Substitutions in a minibinder against a Pseudomonadota immunity protein

A phenylalanine closes the chain of the target, an immunity protein from Pseudomonadota, and lies at an otherwise mostly helical site. The binder is a helical miniprotein of 67 residues. All structures here are computed, and every effect is estimated from the modelled interface rather than measured.

Target sequence: MLEKAMQRDAEARYFEKEIKKLGELVLGDHTLLDRLDRTPSKSDFIDMYCTIAKEHGINFSKADLLIAVQEQKQGQDWIIPKKVLRMIADRF

Starting binder: SPPLTKEELIEAAIRRAERRLRDVDGAVAREIIRKVREYLEFAADDGLSREEQAEIAVKVVERHLRQ

Modelled complex:
Amino acid sequence: MLEKAMQRDAEARYFEKEIKKLGELVLGDHTLLDRLDRTPSKSDFIDMYCTIAKEHGINFSKADLLIAVQEQKQGQDWIIPKKVLRMIADRF
Amino acid sequence: SPPLTKEELIEAAIRRAERRLRDVDGAVAREIIRKVREYLEFAADDGLSREEQAEIAVKVVERHLRQ
């Protein structure tokens, strides 16, 4: 029972680590920020963020990302940089 | 065949979440479903497939059951 709870916790945290990796990568790379900035809508931004992840071997799904964005809008722990979250918010 | 509406897609994902909550206390299950709906509504305009919406629903259920 404890082992299963620990395994589920590790699996749930896996995509959070991956999303955090991408956020750090994007903040350090003006070319990636420019690609994201050119997107005209929330949906296109989300798709581009996922595309950049795949290009860099960072593994999470669009569902994972949308859950993380919603949780951070509700004041959860930081896994998406504030700048990226603001770029998403500007596309509503 | 005609595509499902946003509401139909959300309700299908909700049914998937309800199946996962079959053995959970009713009050707890209702609260988790309310949260699942919030996440699905947030994602509704992002062009998600039925499978992607089901993924959101299941993952949100799992996150809230671990608490």

At the start, the binder's second helix lays Tyr39 and Phe42 against the target around Gln70, with Asp46 paired to target Lys42. Its third helix covers target Ile67 and forms salt bridges through Lys59 and Arg63. Substitutions always refer to the binder. Each mutant is built on and compared with the reference, the best design so far.

K35R+F42M is expected to reduce affinity. Position 35 only grazes target Gln74 with either side chain. Binder Phe42 spreads across target Lys42, Leu66, Val69, Gln70, Lys73 and Phe92, whereas methionine keeps side-chain packing only with Leu66 and Gln70. A narrow, flexible chain probably covers this surface less well than a ring.

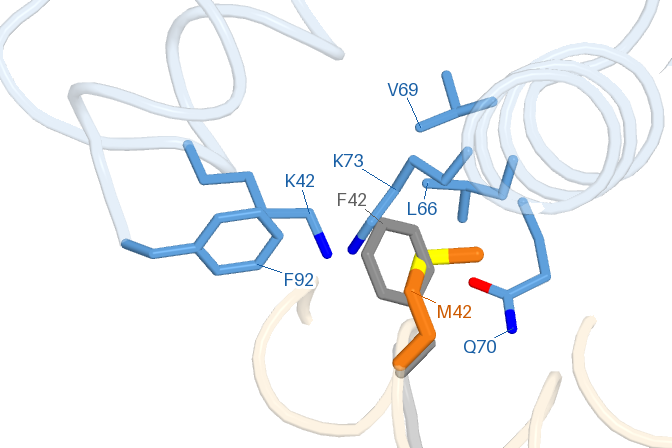
F42M near target Leu66, Val69, Gln70 and Phe92, with the old side chain gray, the new one orange and target residues blue. In every panel, a dashed line is a polar contact in that particular model; a bond that most other predictions lack is treated as absent in the text.

With R22A+Y39H, affinity is expected to improve, and this mutant becomes the reference. Binder position 22 is a loop residue with no lasting target contact. His39 rests against target Ile67, Gln70 and Glu71 as tyrosine did, but without the hydrogen bond to Glu71. That bond appears dispensable, though the contacts do not explain the gain.

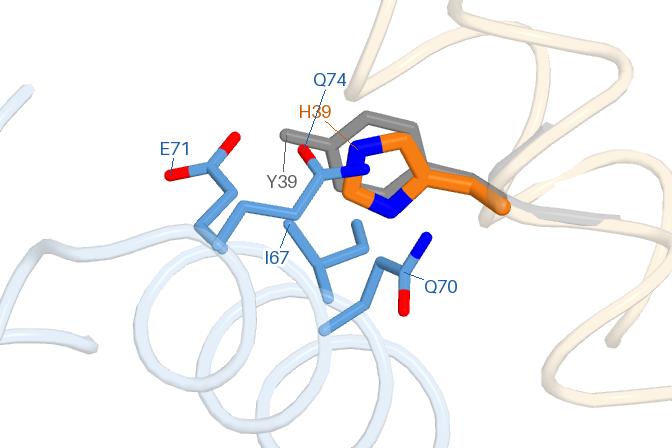
Y39H beside target Ile67, Gln70 and Glu71.

E38M+L48I is expected to reduce affinity sharply. Methionine replaces the hydrogen bond from binder Glu38 to target Gln74 with simple packing. In the loop after the second helix, Ile48 only brushes target Lys62 and Leu66, which leucine lay against, and binder Asp46 also slips off Leu66. The cost cannot be assigned to either substitution.

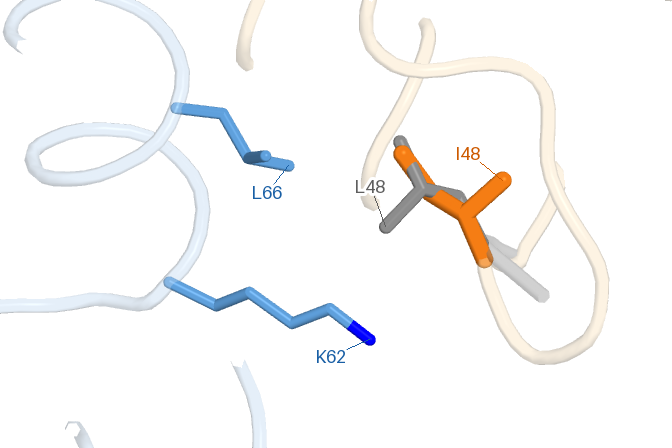
L48I with target Lys62 and Leu66.

For E38Q+F42P, a large loss of affinity is expected, and the complex cannot be modelled reliably. The reference has binder Glu38 bonded to target Gln74 and the Phe42 ring across Val69, Gln70 and Lys73. Proline removes that ring and lacks the amide hydrogen a helix needs, making it the likelier culprit.

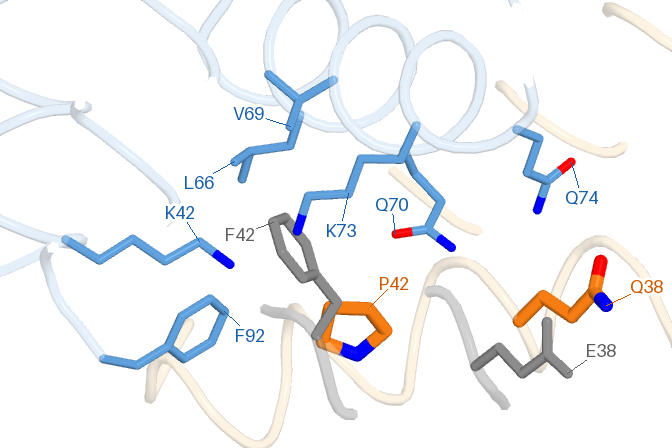
F42P and E38Q near target Val69, Gln70, Lys73 and Gln74.

E38Y+D46K is also expected to reduce affinity greatly. Binder Tyr38 lies against target Gln70 and Gln74, with a backbone hydrogen bond to Gln70. Binder Lys46 reaches target Ile46 and Ser43, but puts a positive charge beside target Lys42, where aspartate made a salt bridge. Binder Phe42 also loses target Lys42 and Phe92. Charge repulsion may outweigh the new packing.

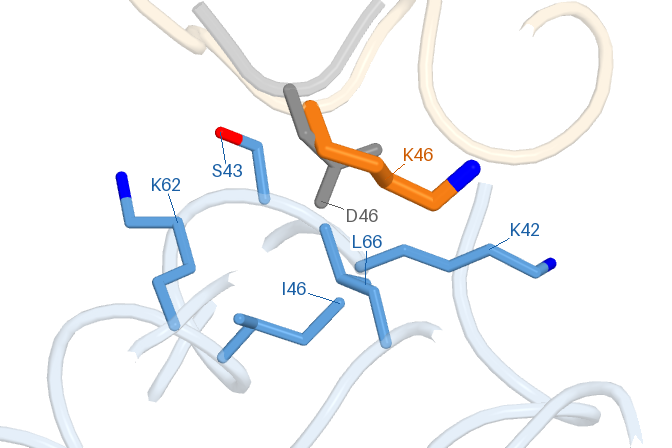
D46K among target Lys42, Ser43, Ile46 and Leu66.

Lower affinity is expected from R63E+R66I. Binder Arg63 forms salt bridges with target Glu16 and Glu71, while glutamate forfeits both and sits near the like charge of Glu71. Binder Ile66 gains contact with target Arg8, where arginine only skimmed Ala12. The charge reversal is the more plausible cause.

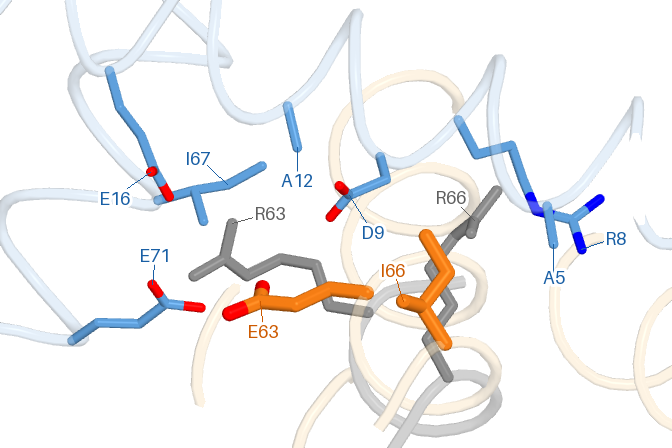
R63E and R66I facing target Arg8, Ala12, Glu16 and Glu71.

A43S+K59L is expected to reduce affinity steeply, with no dependable placement of the binder. In the reference, binder Lys59 pairs with target Asp64 and leans on Ile67. Leucine could supply the nonpolar contact but not the charge. Serine, meanwhile, favors a helix less than alanine does and adds a polar group near target Leu66, so either change could matter.

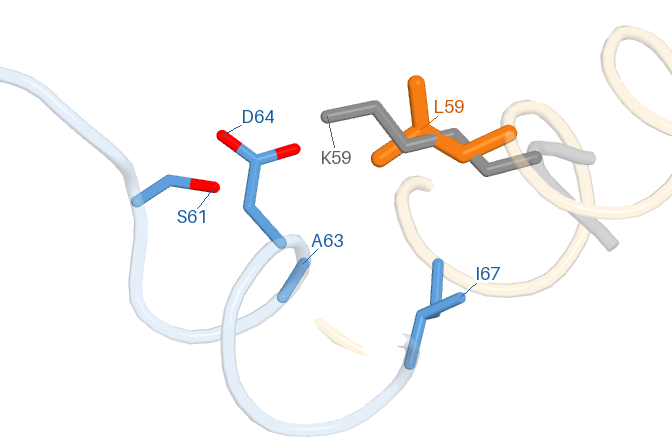
K59L beside target Asp64 and Ile67.

V28R+D46F is expected to enhance affinity and becomes the reference. Position 28 stays clear of the target. Binder Phe46 gives up the salt bridge to target Lys42 but nestles among Lys42, Ile46, Leu66 and Phe92, with a backbone hydrogen bond to Ser43. The neighboring binder Phe42 lets go of target Lys42. Covering this largely nonpolar patch seems worth more than the ion pair, although D46F is not tested alone.

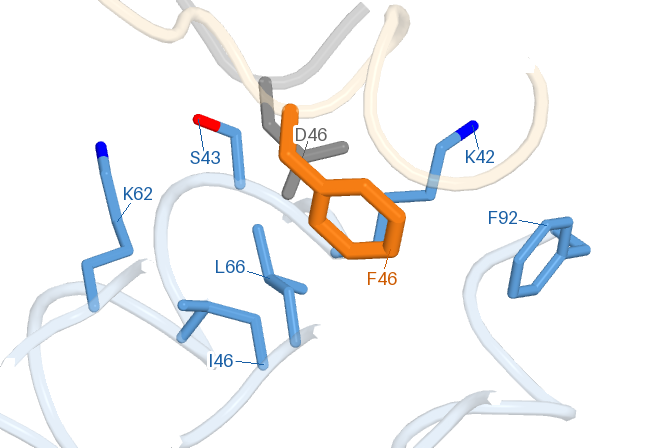
D46F among target Lys42, Ile46, Leu66 and Phe92.

An increase in affinity is expected for R20E+L48V+E62G+R66A, and all four substitutions pass into the reference. In the previous reference, binder Arg66 hydrogen-bonds to the backbone of target Arg8 but also crowds its positive charge. Alanine removes both interactions and still touches Asp9. Binder Glu20 and Gly62 come just within reach of target Arg8, so relief of repulsion there may help. Binder Phe46 gains a backbone hydrogen bond to target Lys62, and binder Arg63 shifts from Ile67 to Ala12. Val48 meets the target as lightly as Ile48 did, so looser contact there need not be costly.

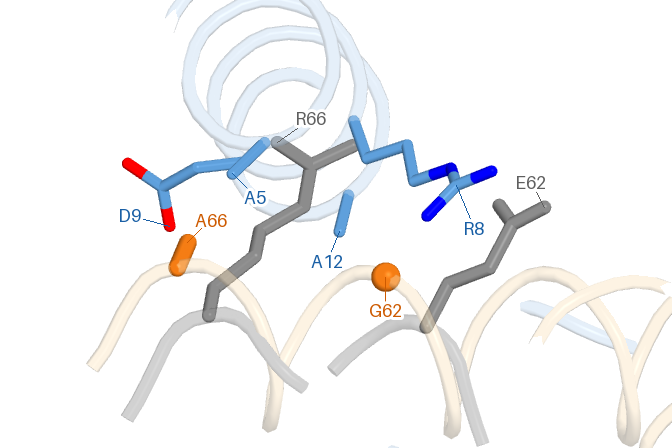
R66A and E62G near target Arg8, Asp9 and Ala12.

A13G+R16L+G47D+E52D is expected to leave affinity about the same, so the reference stays. Positions 13 and 16, in the binder's first helix, do not engage the target. Asp47 in the binder loop adds backbone hydrogen bonds with target Ser43 and Lys62, while the shorter Asp52 draws back from Lys62. These changes may cancel, or each may be minor.

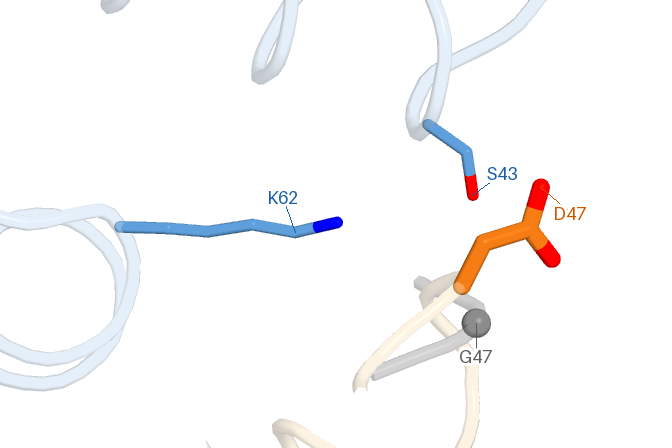
G47D next to target Ser43 and Lys62.

F46W+I56A+K59Y+R63E is expected to reduce affinity severely, and no credible complex emerges. The mutant enlarges the ring at binder position 46, trims Ile56 where it covers target Ala63 and Ile67, and removes the positive charges that pair with target Asp64, Glu16 and Glu71. With so much altered, it says little about tryptophan itself.

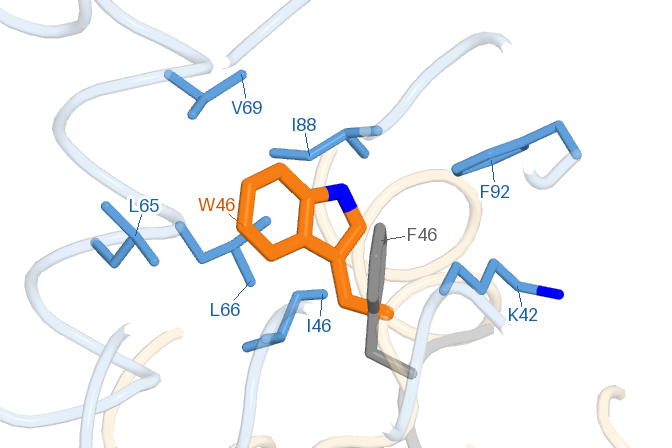
F46W near target Ile46, Leu66, Ile88 and Phe92.

Little change in affinity is expected from A27R+G47D. Binder position 27 makes no stable contact either way. Asp47 hydrogen-bonds to target Ser43 and makes a backbone bond with Lys62, both of which glycine scarcely reached. Such bonds at the interface rim may simply replace bonds to water.

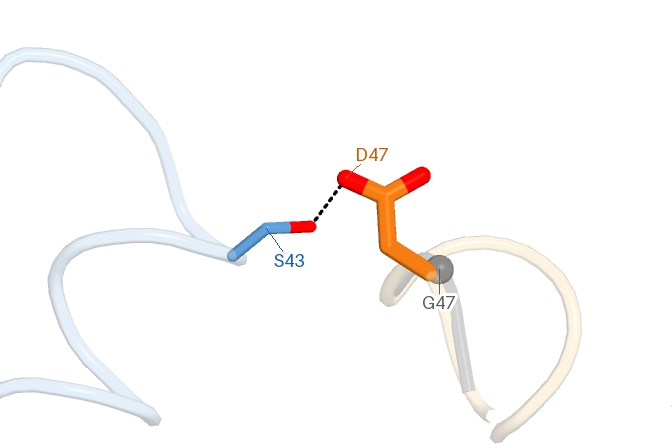
G47D beside target Ser43.

F46D+R63P is expected to lower affinity by a wide margin. Binder Asp46 restores the salt bridge to target Lys42, and binder Phe42 regains Lys42 and Leu66, but position 46 no longer covers target Ile46, Leu66 or Phe92. Binder Pro63 touches target Arg13, loses the salt bridges to Glu16 and Glu71, and may distort the third helix. Both substitutions probably contribute.

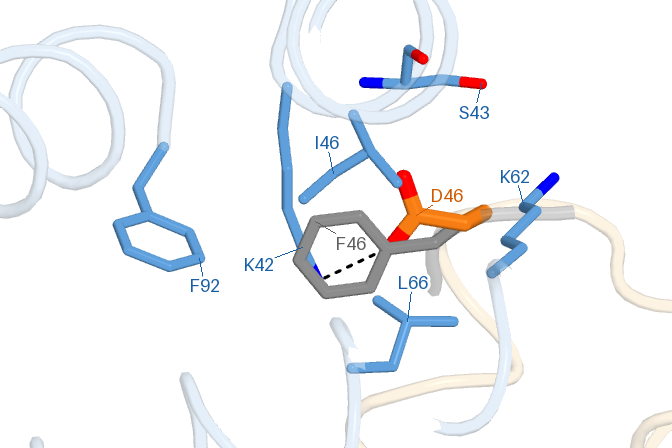
F46D among target Lys42, Ser43, Ile46 and Phe92.

For F46L+R63W, the expectation is reduced affinity. Binder Leu46 keeps target Lys42 and Leu66 but falls short of Ile46 and Phe92, suggesting that hydrophobicity without reach is insufficient. Binder Trp63 lies against target Ala12 and Glu71 but cannot form salt bridges. New hydrogen bonds from binder His39 and His64 to Glu71 do not make up the difference.

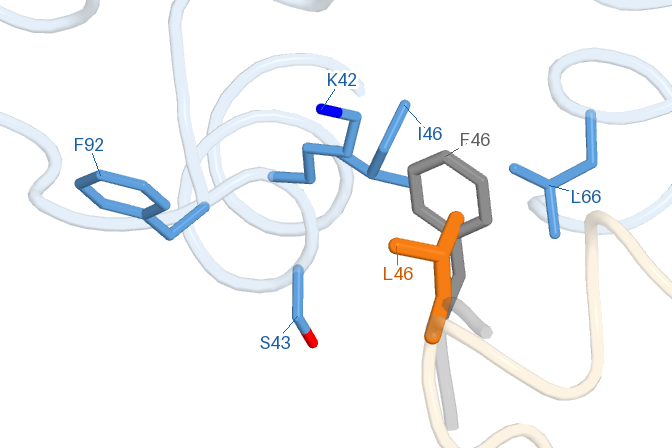
F46L with target Lys42, Ile46, Leu66 and Phe92.

E38D+G47D is expected to have no appreciable effect on affinity. In this reference, binder Glu38 only skims target Gln70 and Gln74, so shortening it sacrifices little. Asp38 makes a backbone hydrogen bond with Gln70, and binder Asp47 again bonds to target Ser43, with no net benefit.

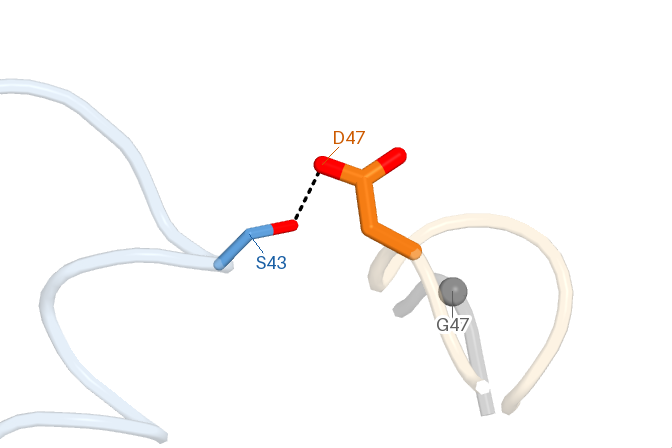
G47D and target Ser43.

A large drop in affinity is expected for A43Y+E52Y, whose binding mode is left uncertain. Binder Ala43 sits just off target Leu66, and Glu52 rests along target Lys62. Tyrosine may be too bulky for the space between the helices at position 43, though the change at 52 could equally contribute.

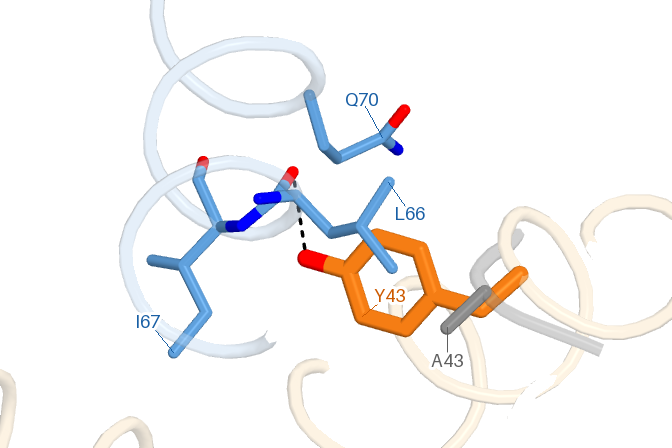
A43Y near target Leu66, Ile67 and Gln70.

D23E+E38L+F42I+F46V is expected to reduce affinity. Binder position 23 remains away from the target, and position 38 stays marginal. Binder Ile42 keeps target Gln70 but loses Val69 and Lys73, while binder Val46 keeps Lys42 and Leu66 but loses Ile46 and Phe92. Small branched side chains apparently cover too little of the surface, even though binder Glu52 gains a salt bridge with target Lys62.

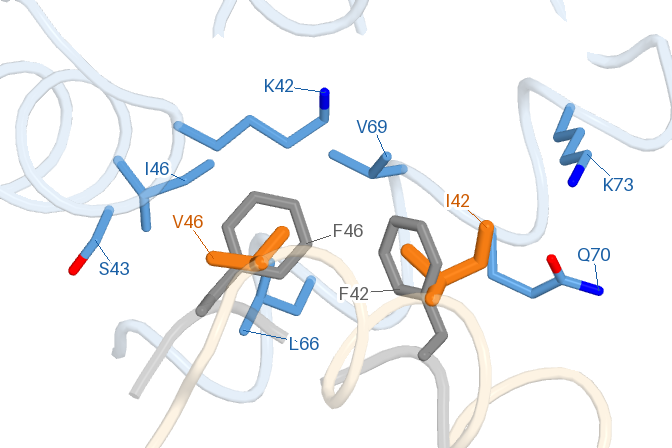
F46V and F42I facing target Ile46, Leu66, Val69 and Lys73.

With A13G+G47D, affinity is expected to hold roughly steady. Binder position 13 has no stable target contact, and Asp47 once more bonds with target Ser43 and Lys62. G47D is neutral in each combination that includes it, which suggests that these bonds add little.

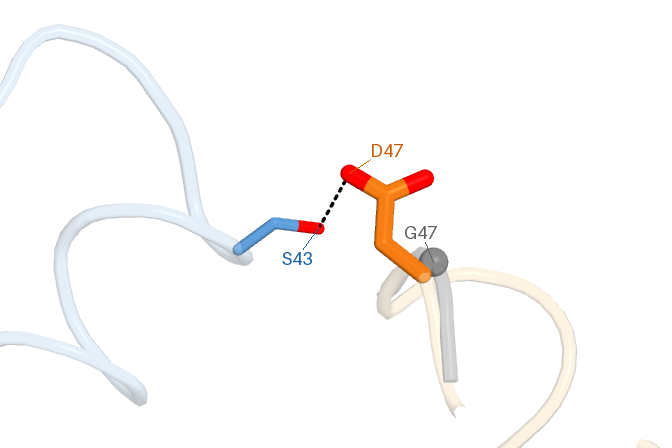
G47D alongside target Ser43.

The best design is the reference carrying R20E+R22A+V28R+Y39H+D46F+L48V+E62G+R66A. Its interface is modelled with confidence, and its affinity is expected to be much higher than that of the starting binder.

Final binder: SPPLTKEELIEAAIRRAERELADVDGARAREIIRKVREHLEFAADFGVSREEQAEIAVKVVGRHLAQ

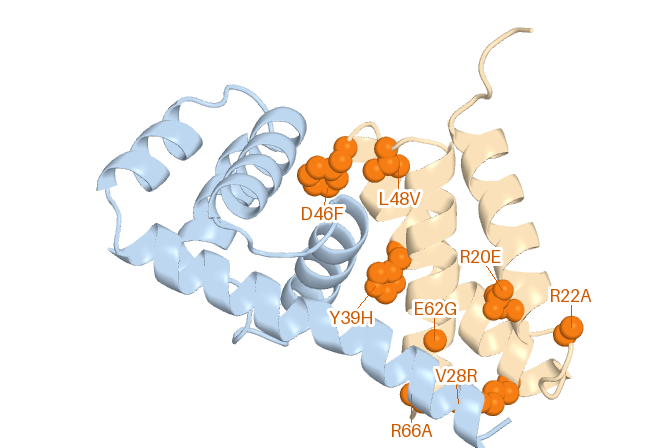
The whole final complex, with the target pale blue, the binder pale orange and side chains that differ from the start as orange spheres.

For this target, the predictions favor two aromatic rings on the binder's second helix. Phe46 covers target Lys42, Ile46, Leu66 and Phe92, and binder Phe42 covers Val69, Gln70 and Lys73. Beside them, binder His39, Ile56 and Val60 surround target Ile67. On the third helix, they favor positive side chains at binder positions 59 and 63, facing target Asp64 and the Glu16 and Glu71 pair. A small, uncharged residue at binder position 66 appears to suit the surface near target Arg8.

The predictions disfavor mutants that replace either phenylalanine with an aliphatic or charged side chain, remove the positive charge at 59 or 63, put proline in the contact helices, or change Ala43. Extra hydrogen bonds from loop position 47 bring no evident gain. Because the substitutions are always made in groups, each of these preferences is an inference from the pattern across mutants.